Side-chain changes in a minibinder against a dasyurid galectin

The target is a galectin from Dasyuridae, possibly a single domain of it: MTQEIFIENMKLPPGSCIKVLGDILPNAKLFRINLGKDELNIGLHFNPRFKPHYPDNVIVCNNSKQGRWCQEIREKNPQFVPGQTISVSFIFDGKQFLVNMPNNNQMTFPNRLNLEEIDFLGIYGDFNVKKVDFE

The starting binder has 69 residues: MKKITITIDQKELKIFIEEAKKKGISELVDPNSISVYASGGSSSSPKSSLTEDEVEYLLDGIKIRIRLR

Predicted complex (target, then binder):
């Protein structure tokens, strides 16, 4: 049994920070954290994937526009381990998303959609959410 | 600038959803699985409702939906 959690109508302007705390399931295949306008217009799709279900431990990032995925960016995933409790934060500055991960690891993803605010958060897959903070 | 904290008690949420599925109750109110705090001196339990496959919570125009698969 997996859970899907959606938070809508957040209306977060540039400068906003979203922090997610949760447990990666012990046999996790993947989880997804999506930030954007709605389910069809995602500014950042943040998708850690895990061995052995995938060839490599990787973080796949993309955006979607009107329900269509765009160009992937892939990062190595040394920071997330199945069975771990993790905290990840997302800072939206209007030009990009800055992702803060465990052990002071960071990545960025450009605001390809030119979103003016973040209204939607979706969390999917092998991840049980404990807390979400935003401001 | 208001900070909003949404806390999910995974144990209470699991119990609530399991009971709702077993009993088939579409209007069962979840008393304790989600709490919301807004900085500035306010805290509250969000109002909840249950549909066939998801629970919805609403606080100050923010909608939280939880679906189990």
């Amino acid at each position: 049994m997996t859970q899907e959690i959606f938070i809508e109508n957040m209306k977060l302007p540039p400068g906003s920070c979203i922090k997610v705390l949760g447990d990666i399931l012990p046999n996790a295949k993947l989880f997804r954290i999506n930030l954007g306008k709605d389910e069809l217009n995602i500014g950042l799709h943040f998708n850690p994937r895990f061995k052995p279900h995938y060839p490599d431990n990787v973080i796949v990032c993309n955006n979607s526009k009107q329900g269509r995925w765009c160009q992937e960016i892939r990062e190595k995933n040394p920071q997330f381990v199945p069975g771990q409790t993790i905290s990840v934060s997302f800072i939206f500055d209007g030009k990009q998303f800055l992702v803060n991960m465990p052990n002071n690891n960071q990545m960025t993803f450009p605001n390809r959609l030119n979103l003016e605010e973040i209204d939607f958060l979706g969390i999917y897959g092998d991840f049980n959410v404990k807390k979400v903070d935003f401001e | 600038m208001k900070k909003i904290t949404i806390t999910i008690d995974q144990k209470e949420l699991k119990i609530f959803i399991e009971e709702a599925k077993k009993k088939g109750i579409s209007e069962l109110v979840d008393p304790n699985s989600i709490s919301v705090y807004a900085s500035g001196g306010s805290s509250s339990s969000p109002k909840s409702s249950l549909t066939e496959d998801e629970v919805e919570y609403l606080l100050d125009g923010i909608k939280i939906r939880i679906r189990l698969r």

The site consists mainly of two target strands, Thr2 to Glu8 and Asn128 to Glu135. The binder's fifth strand pairs with the former through backbone hydrogen bonds, and its first strand pairs with the latter. All structures and outcomes here are model predictions, untested by experiment.

1. With Gln10Asn + Gly61Asp, predicted affinity stays about that of the starting design. In the binder's first helix, Gln10 rests against target Gln3 and Asn128, whereas the shorter Asn10 hydrogen-bonds to Gln3 and the Val129 backbone. Loop residue 61 keeps its backbone bond to target Asn9. Neither change is kept.

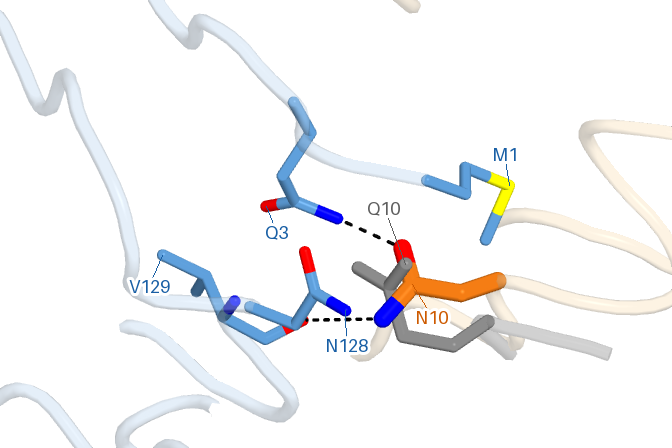
Gln10Asn near target Gln3, Asn128 and Val129, with the old side chain gray, the new one orange and target residues blue. Throughout, dashed lines are the polar contacts of just the one model drawn; the text counts only contacts that most of the models share.

2. When Lys2Arg + Gln10Leu is introduced, modelled binding holds steady. Either basic residue at loop position 2 only grazes target Phe134 and Glu135. Leu10 lies against target Asn128 but leaves Gln3, so a polar tip seems dispensable in this background. The starting design stays.

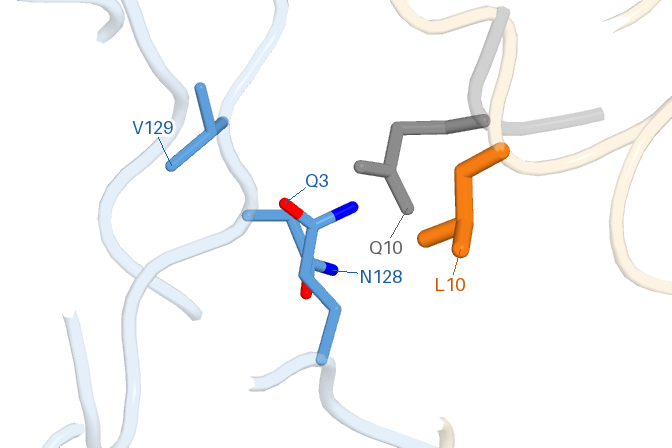
Gln10Leu beside target Gln3, Asn128 and Val129.

3. Ile62Val + Leu68Phe is predicted to give a far better binder. Both changes lie in the fifth strand. The smaller Val62 trades target Phe134 for Met10, while Phe68 keeps target Gln3 and adds Met1. Binder Lys3 gains a salt bridge to target Asp133 as Thr5 loses its hydrogen bond there, and binder Ile6 shifts from target Ile7 to Val132. A better hydrophobic fit is plausible, though neither change can be credited alone. This becomes the best design so far.

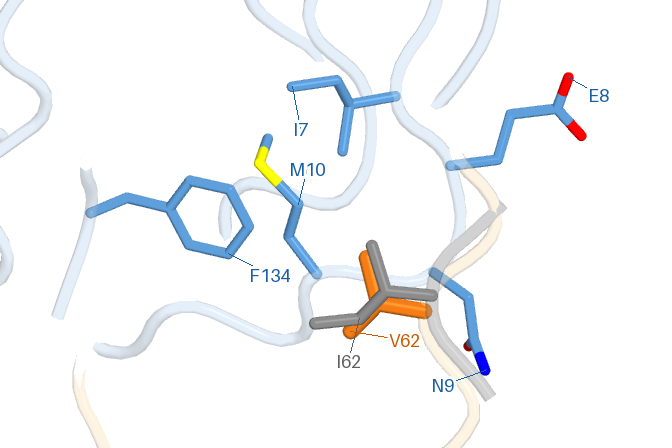
Ile62Val with target Ile7, Met10 and Phe134.

4. The Tyr57Asn + Asp60Pro variant's affinity is estimated to be far below that of the best design so far. Neither original residue steadily touches the target, and Pro60 only brushes target Asn9. Binder Val62 loses target Met10, suggesting that proline distorts the loop before the fifth strand, though removing Tyr57 could also disturb the fold.

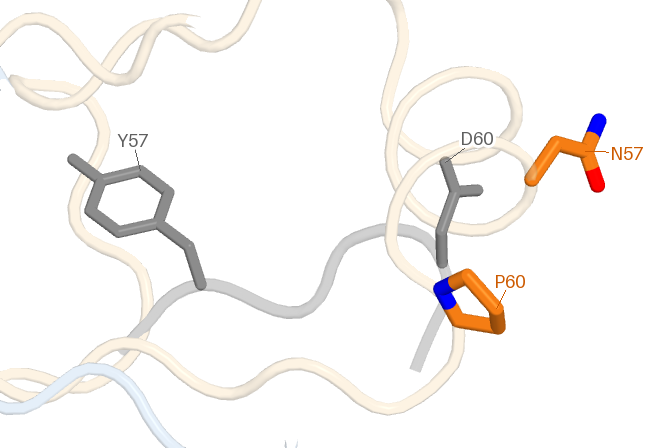
Tyr57Asn and Asp60Pro, with no target residue close enough to draw.

5. Ile4Trp + Arg69Tyr produces much looser computed binding. In the first strand, Trp4 keeps isoleucine's backbone bond and packing with target Phe134, but may be too bulky there. At the end of the fifth strand, Tyr69 replaces a salt bridge to target Glu4 with a hydrogen bond and packs against Thr2 and Glu4. The lost charge could also matter.

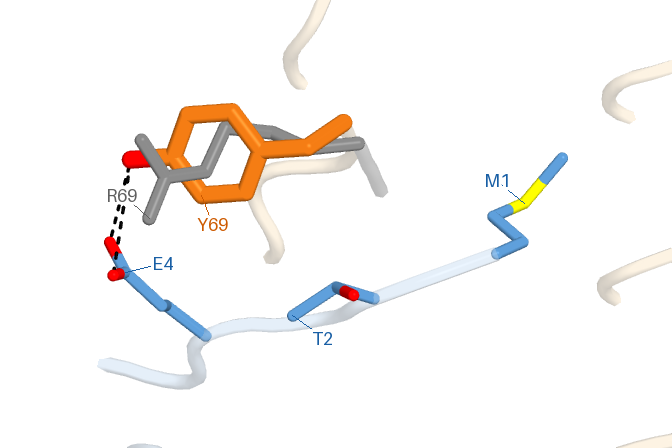
Arg69Tyr beside target Met1, Thr2 and Glu4.

6. Once Gln10Arg + Leu13Lys is introduced, the binder is expected to be far weaker. In the best design so far, Gln10 hydrogen-bonds to target Gln3 and the Val129 backbone. The longer Arg10 gives up both and reaches target Met1 and Thr2, while Lys13 loses leucine's faint touch on Gln3. Two long, charged side chains may fit this helix face poorly.

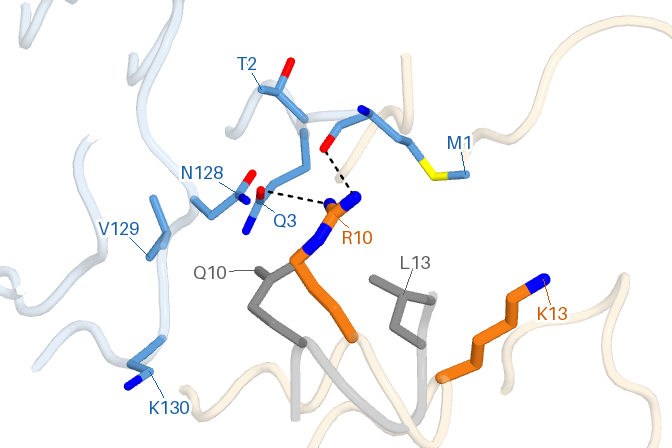
Gln10Arg and Leu13Lys with target Met1, Thr2, Gln3, Asn128 and Val129.

7. With Lys2Arg + Leu50Val, predicted affinity increases. Arg2 just grazes target Phe134, and neither residue at position 50, in the third strand, has a steady target contact, so the contacts do not explain the gain. Lys2Arg was part of a neutral pair in variant 2, but that does not isolate Val50. Both changes join the best design so far.

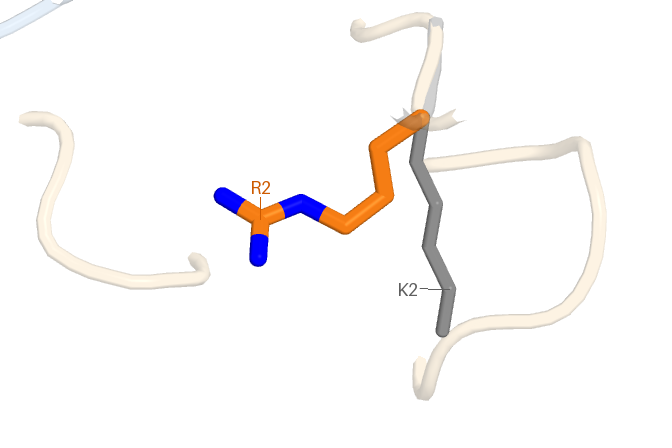
Lys2Arg, with no target residue close enough to draw.

8. When Ser49Ile + Asp60Pro is introduced, modelled binding declines sharply. Neither position steadily contacts the target before or after, yet the first strand loses the Lys3 salt bridge to target Asp133 and packing on Val132 and Lys131. Proline at 60 again accompanies a large loss, consistent with a strained loop.

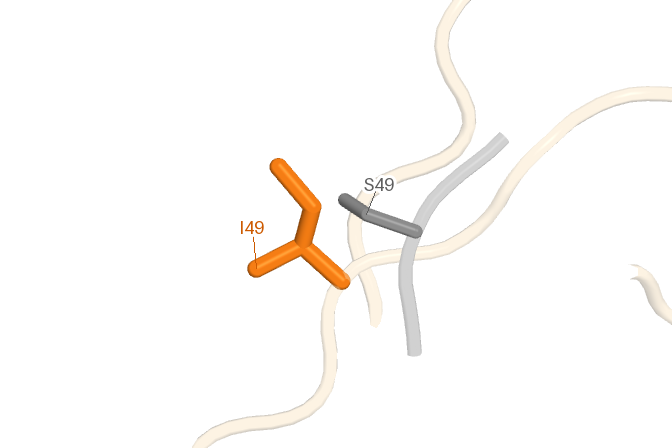
Ser49Ile, with no target residue within drawing range.

9. Ile17Pro + Ile66Val probably makes a worse binder, by the prediction. Helix residue Ile17 packs against target Met1, a contact proline loses, and binder Gln10 loses its bond to target Gln3. In the fifth strand, Val66 still meets target Ile5. A disturbed helix is a plausible cause, although valine's smaller surface may contribute.

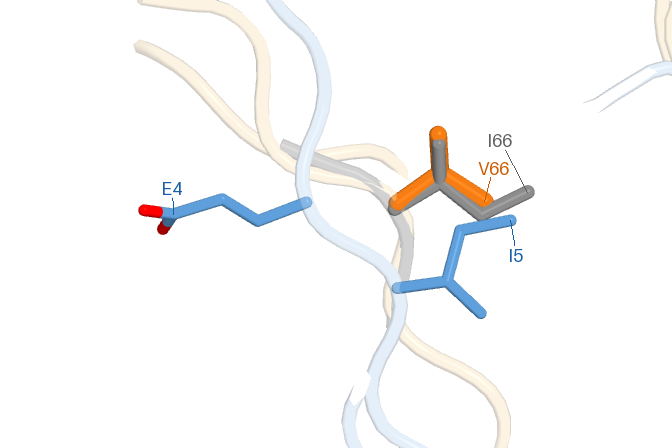
Ile66Val beside target Glu4 and Ile5.

10. The Ile17Gly + Ser39Glu variant's affinity is estimated to be much lower than that of the best design so far. Glycine has no side chain to cover target Met1 and tends to destabilize helices. Position 39, in the second strand, stays clear of the target, so any effect of its new charge is presumably indirect.

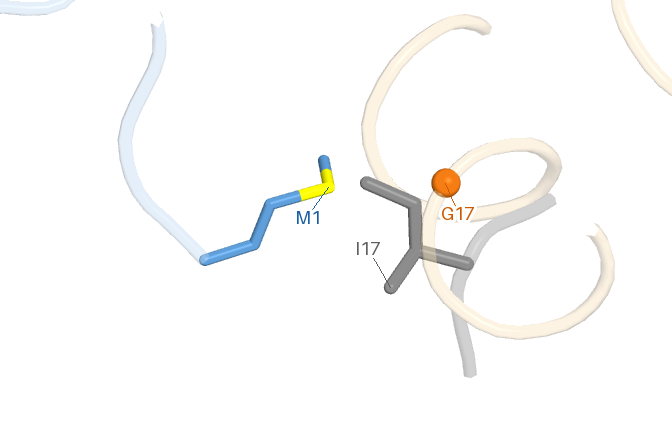
Ile17Gly near target Met1, with the old binder laid onto the new pose.

11. Ser35Lys + Gly61Leu produces far looser computed binding. Position 35, in the second strand, has no steady target contact either way, and Leu61 retains the backbone bond to target Asn9. The loop may need a conformation that suits glycine, and the aspartate tolerated in variant 1, better than leucine.

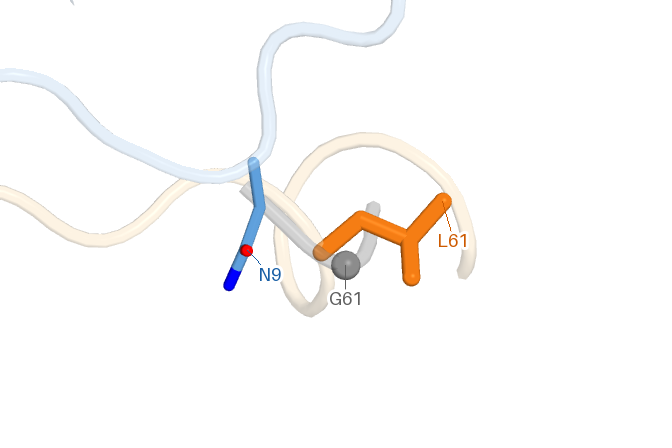
Gly61Leu beside target Asn9.

12. Once Ile25Gln + Gly61Leu is introduced, the binder is predicted to be much weaker. Loop position 25 stays off the interface, and the bond to target Asn9 survives. As in variant 11, binder Ile6 and Gln10 lose packing on target Val132 and Val129, respectively. The repetition points toward Leu61 without isolating it.

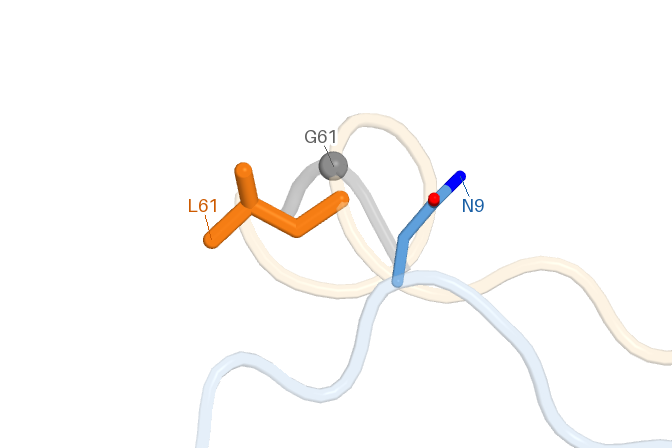
Gly61Leu and target Asn9 in this variant.

13. With Ile4Asp + Thr7Pro, predicted affinity falls steeply, and the model cannot place the binder with confidence. These first-strand positions previously packed against target Phe134 and Lys131, respectively. A charge beside an aromatic ring and a proline within a paired strand could each be disruptive, but the new contacts are unknown.

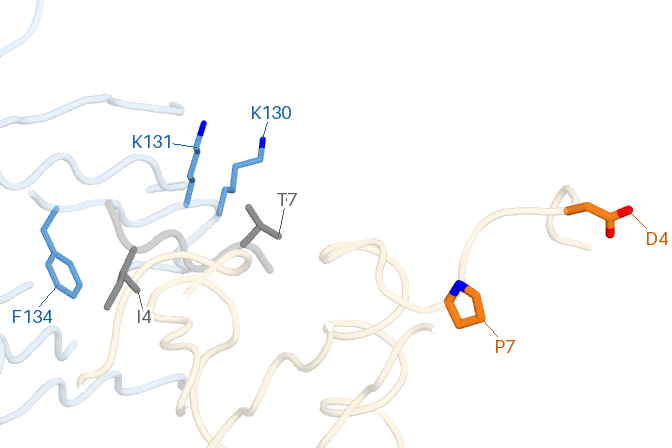
Ile4Asp and Thr7Pro near target Lys130, Lys131 and Phe134, with the variant laid onto the earlier design's pose.

14. When Gln10Tyr + Ile17Val is introduced, modelled binding declines greatly. Tyr10 lies against target Gln3 and Asn128 but loses glutamine's hydrogen bonds, and the shorter Val17 no longer reaches target Met1. Both changes may loosen the helix's hold on the target.

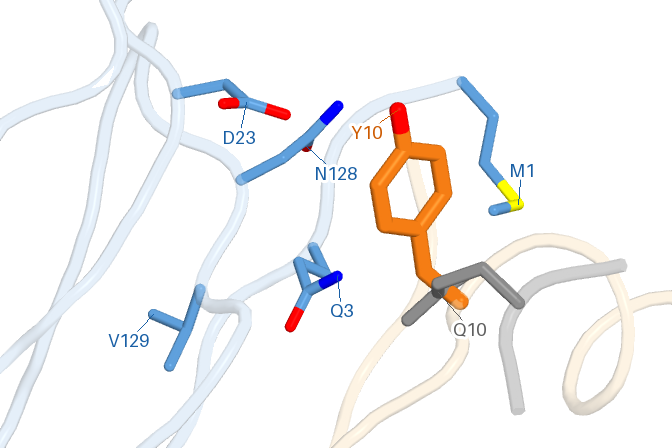
Gln10Tyr among target Met1, Gln3, Asn128 and Val129, with the old binder laid onto the new pose.

15. Gln10Asn + Arg65Val is predicted to give a worse binder. Asn10 keeps the hydrogen bonds to target Gln3 and Val129 but loses packing on Asn128 and Val129. In the fifth strand, Val65 preserves the backbone bond and packing with target Phe6 but cannot form the salt bridge to Glu8. Since Asn10 was tolerated in variant 1, the missing charge is the likelier cause.

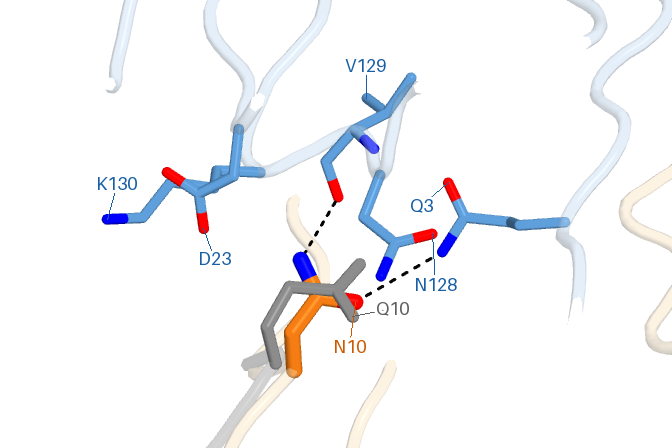
Gln10Asn with target Gln3, Asn128 and Val129.

16. The Ile4Val + Val62Arg variant's affinity is estimated to be far lower than that of the best design so far. Val4 retains its contacts with target Phe134. Arg62 loses valine's packing on target Met10 and only skims Glu8, Asn9, Met10 and Phe134. A long, charged side chain probably suits this largely hydrophobic spot poorly.

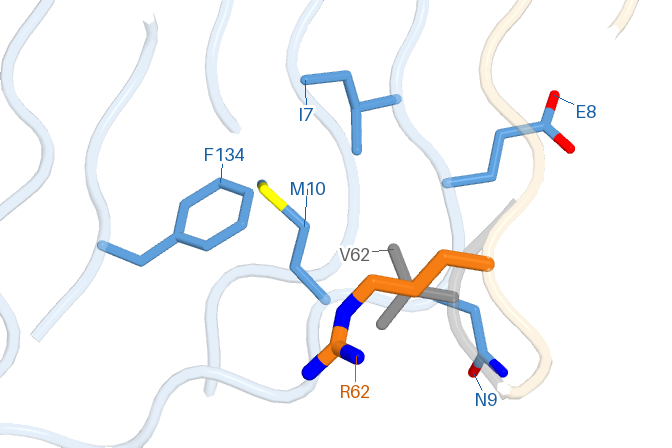
Val62Arg among target Glu8, Asn9, Met10 and Phe134.

17. Ile8Val + Arg67Pro produces much looser computed binding. In the first strand, Val8 keeps its packing on target Val129 and backbone bond to Lys130. In the fifth, Pro67 still touches target Glu4 and Phe6, but has neither an amide hydrogen nor a charge, and loses both the backbone bond and the salt bridge to Glu4. That likely weakens the strand pairing.

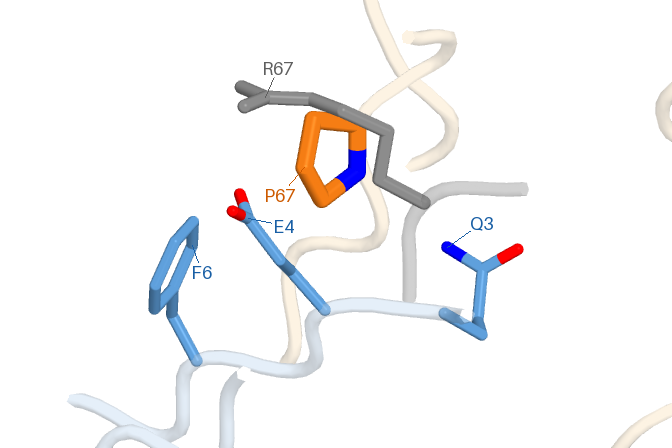
Arg67Pro beside target Gln3, Glu4 and Phe6.

The best design overall is variant 7, carrying Lys2Arg + Leu50Val + Ile62Val + Leu68Phe. It has a confidently modelled interface and is predicted to bind far better than the starting design.

Its sequence is: MRKITITIDQKELKIFIEEAKKKGISELVDPNSISVYASGGSSSSPKSSVTEDEVEYLLDGVKIRIRFR

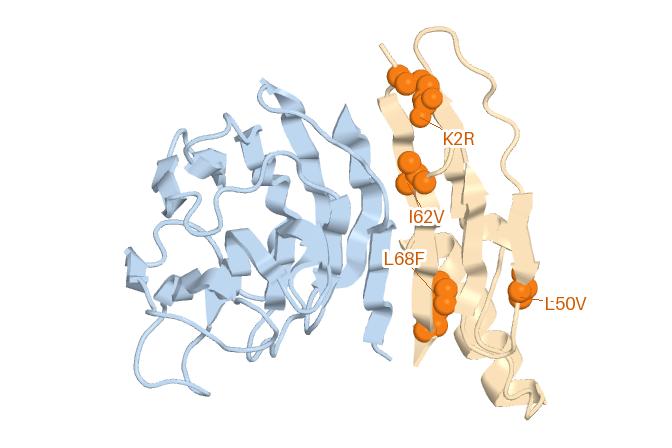
The final complex, with the target pale blue, the binder pale orange and side chains that differ from the start as orange spheres.

For this target, the predictions favor two intact paired strands with closely fitted hydrophobic side chains. Binder Ile4, Ile6 and Ile8 meet target Phe134, Val132 and Val129, while binder Val62, Ile64, Ile66 and Phe68 meet target Met10, Ile7, Ile5 and Gln3. They also favor positive charges opposite the target's acids: binder Lys3 at Asp133, Lys63 and Arg65 at Glu8, and Arg67 at Glu4. In the helix, a medium-sized residue such as Gln10 suits target Gln3 and Asn128, and Ile17 is long enough to reach target Met1.

The predictions disfavor proline in the paired strands, in the helix or at 60, leucine at 61, charge at 4 or 62, tryptophan at 4, arginine or tyrosine at 10, and smaller residues at 17. Because every change came with a partner, these preferences remain inferences about individual positions.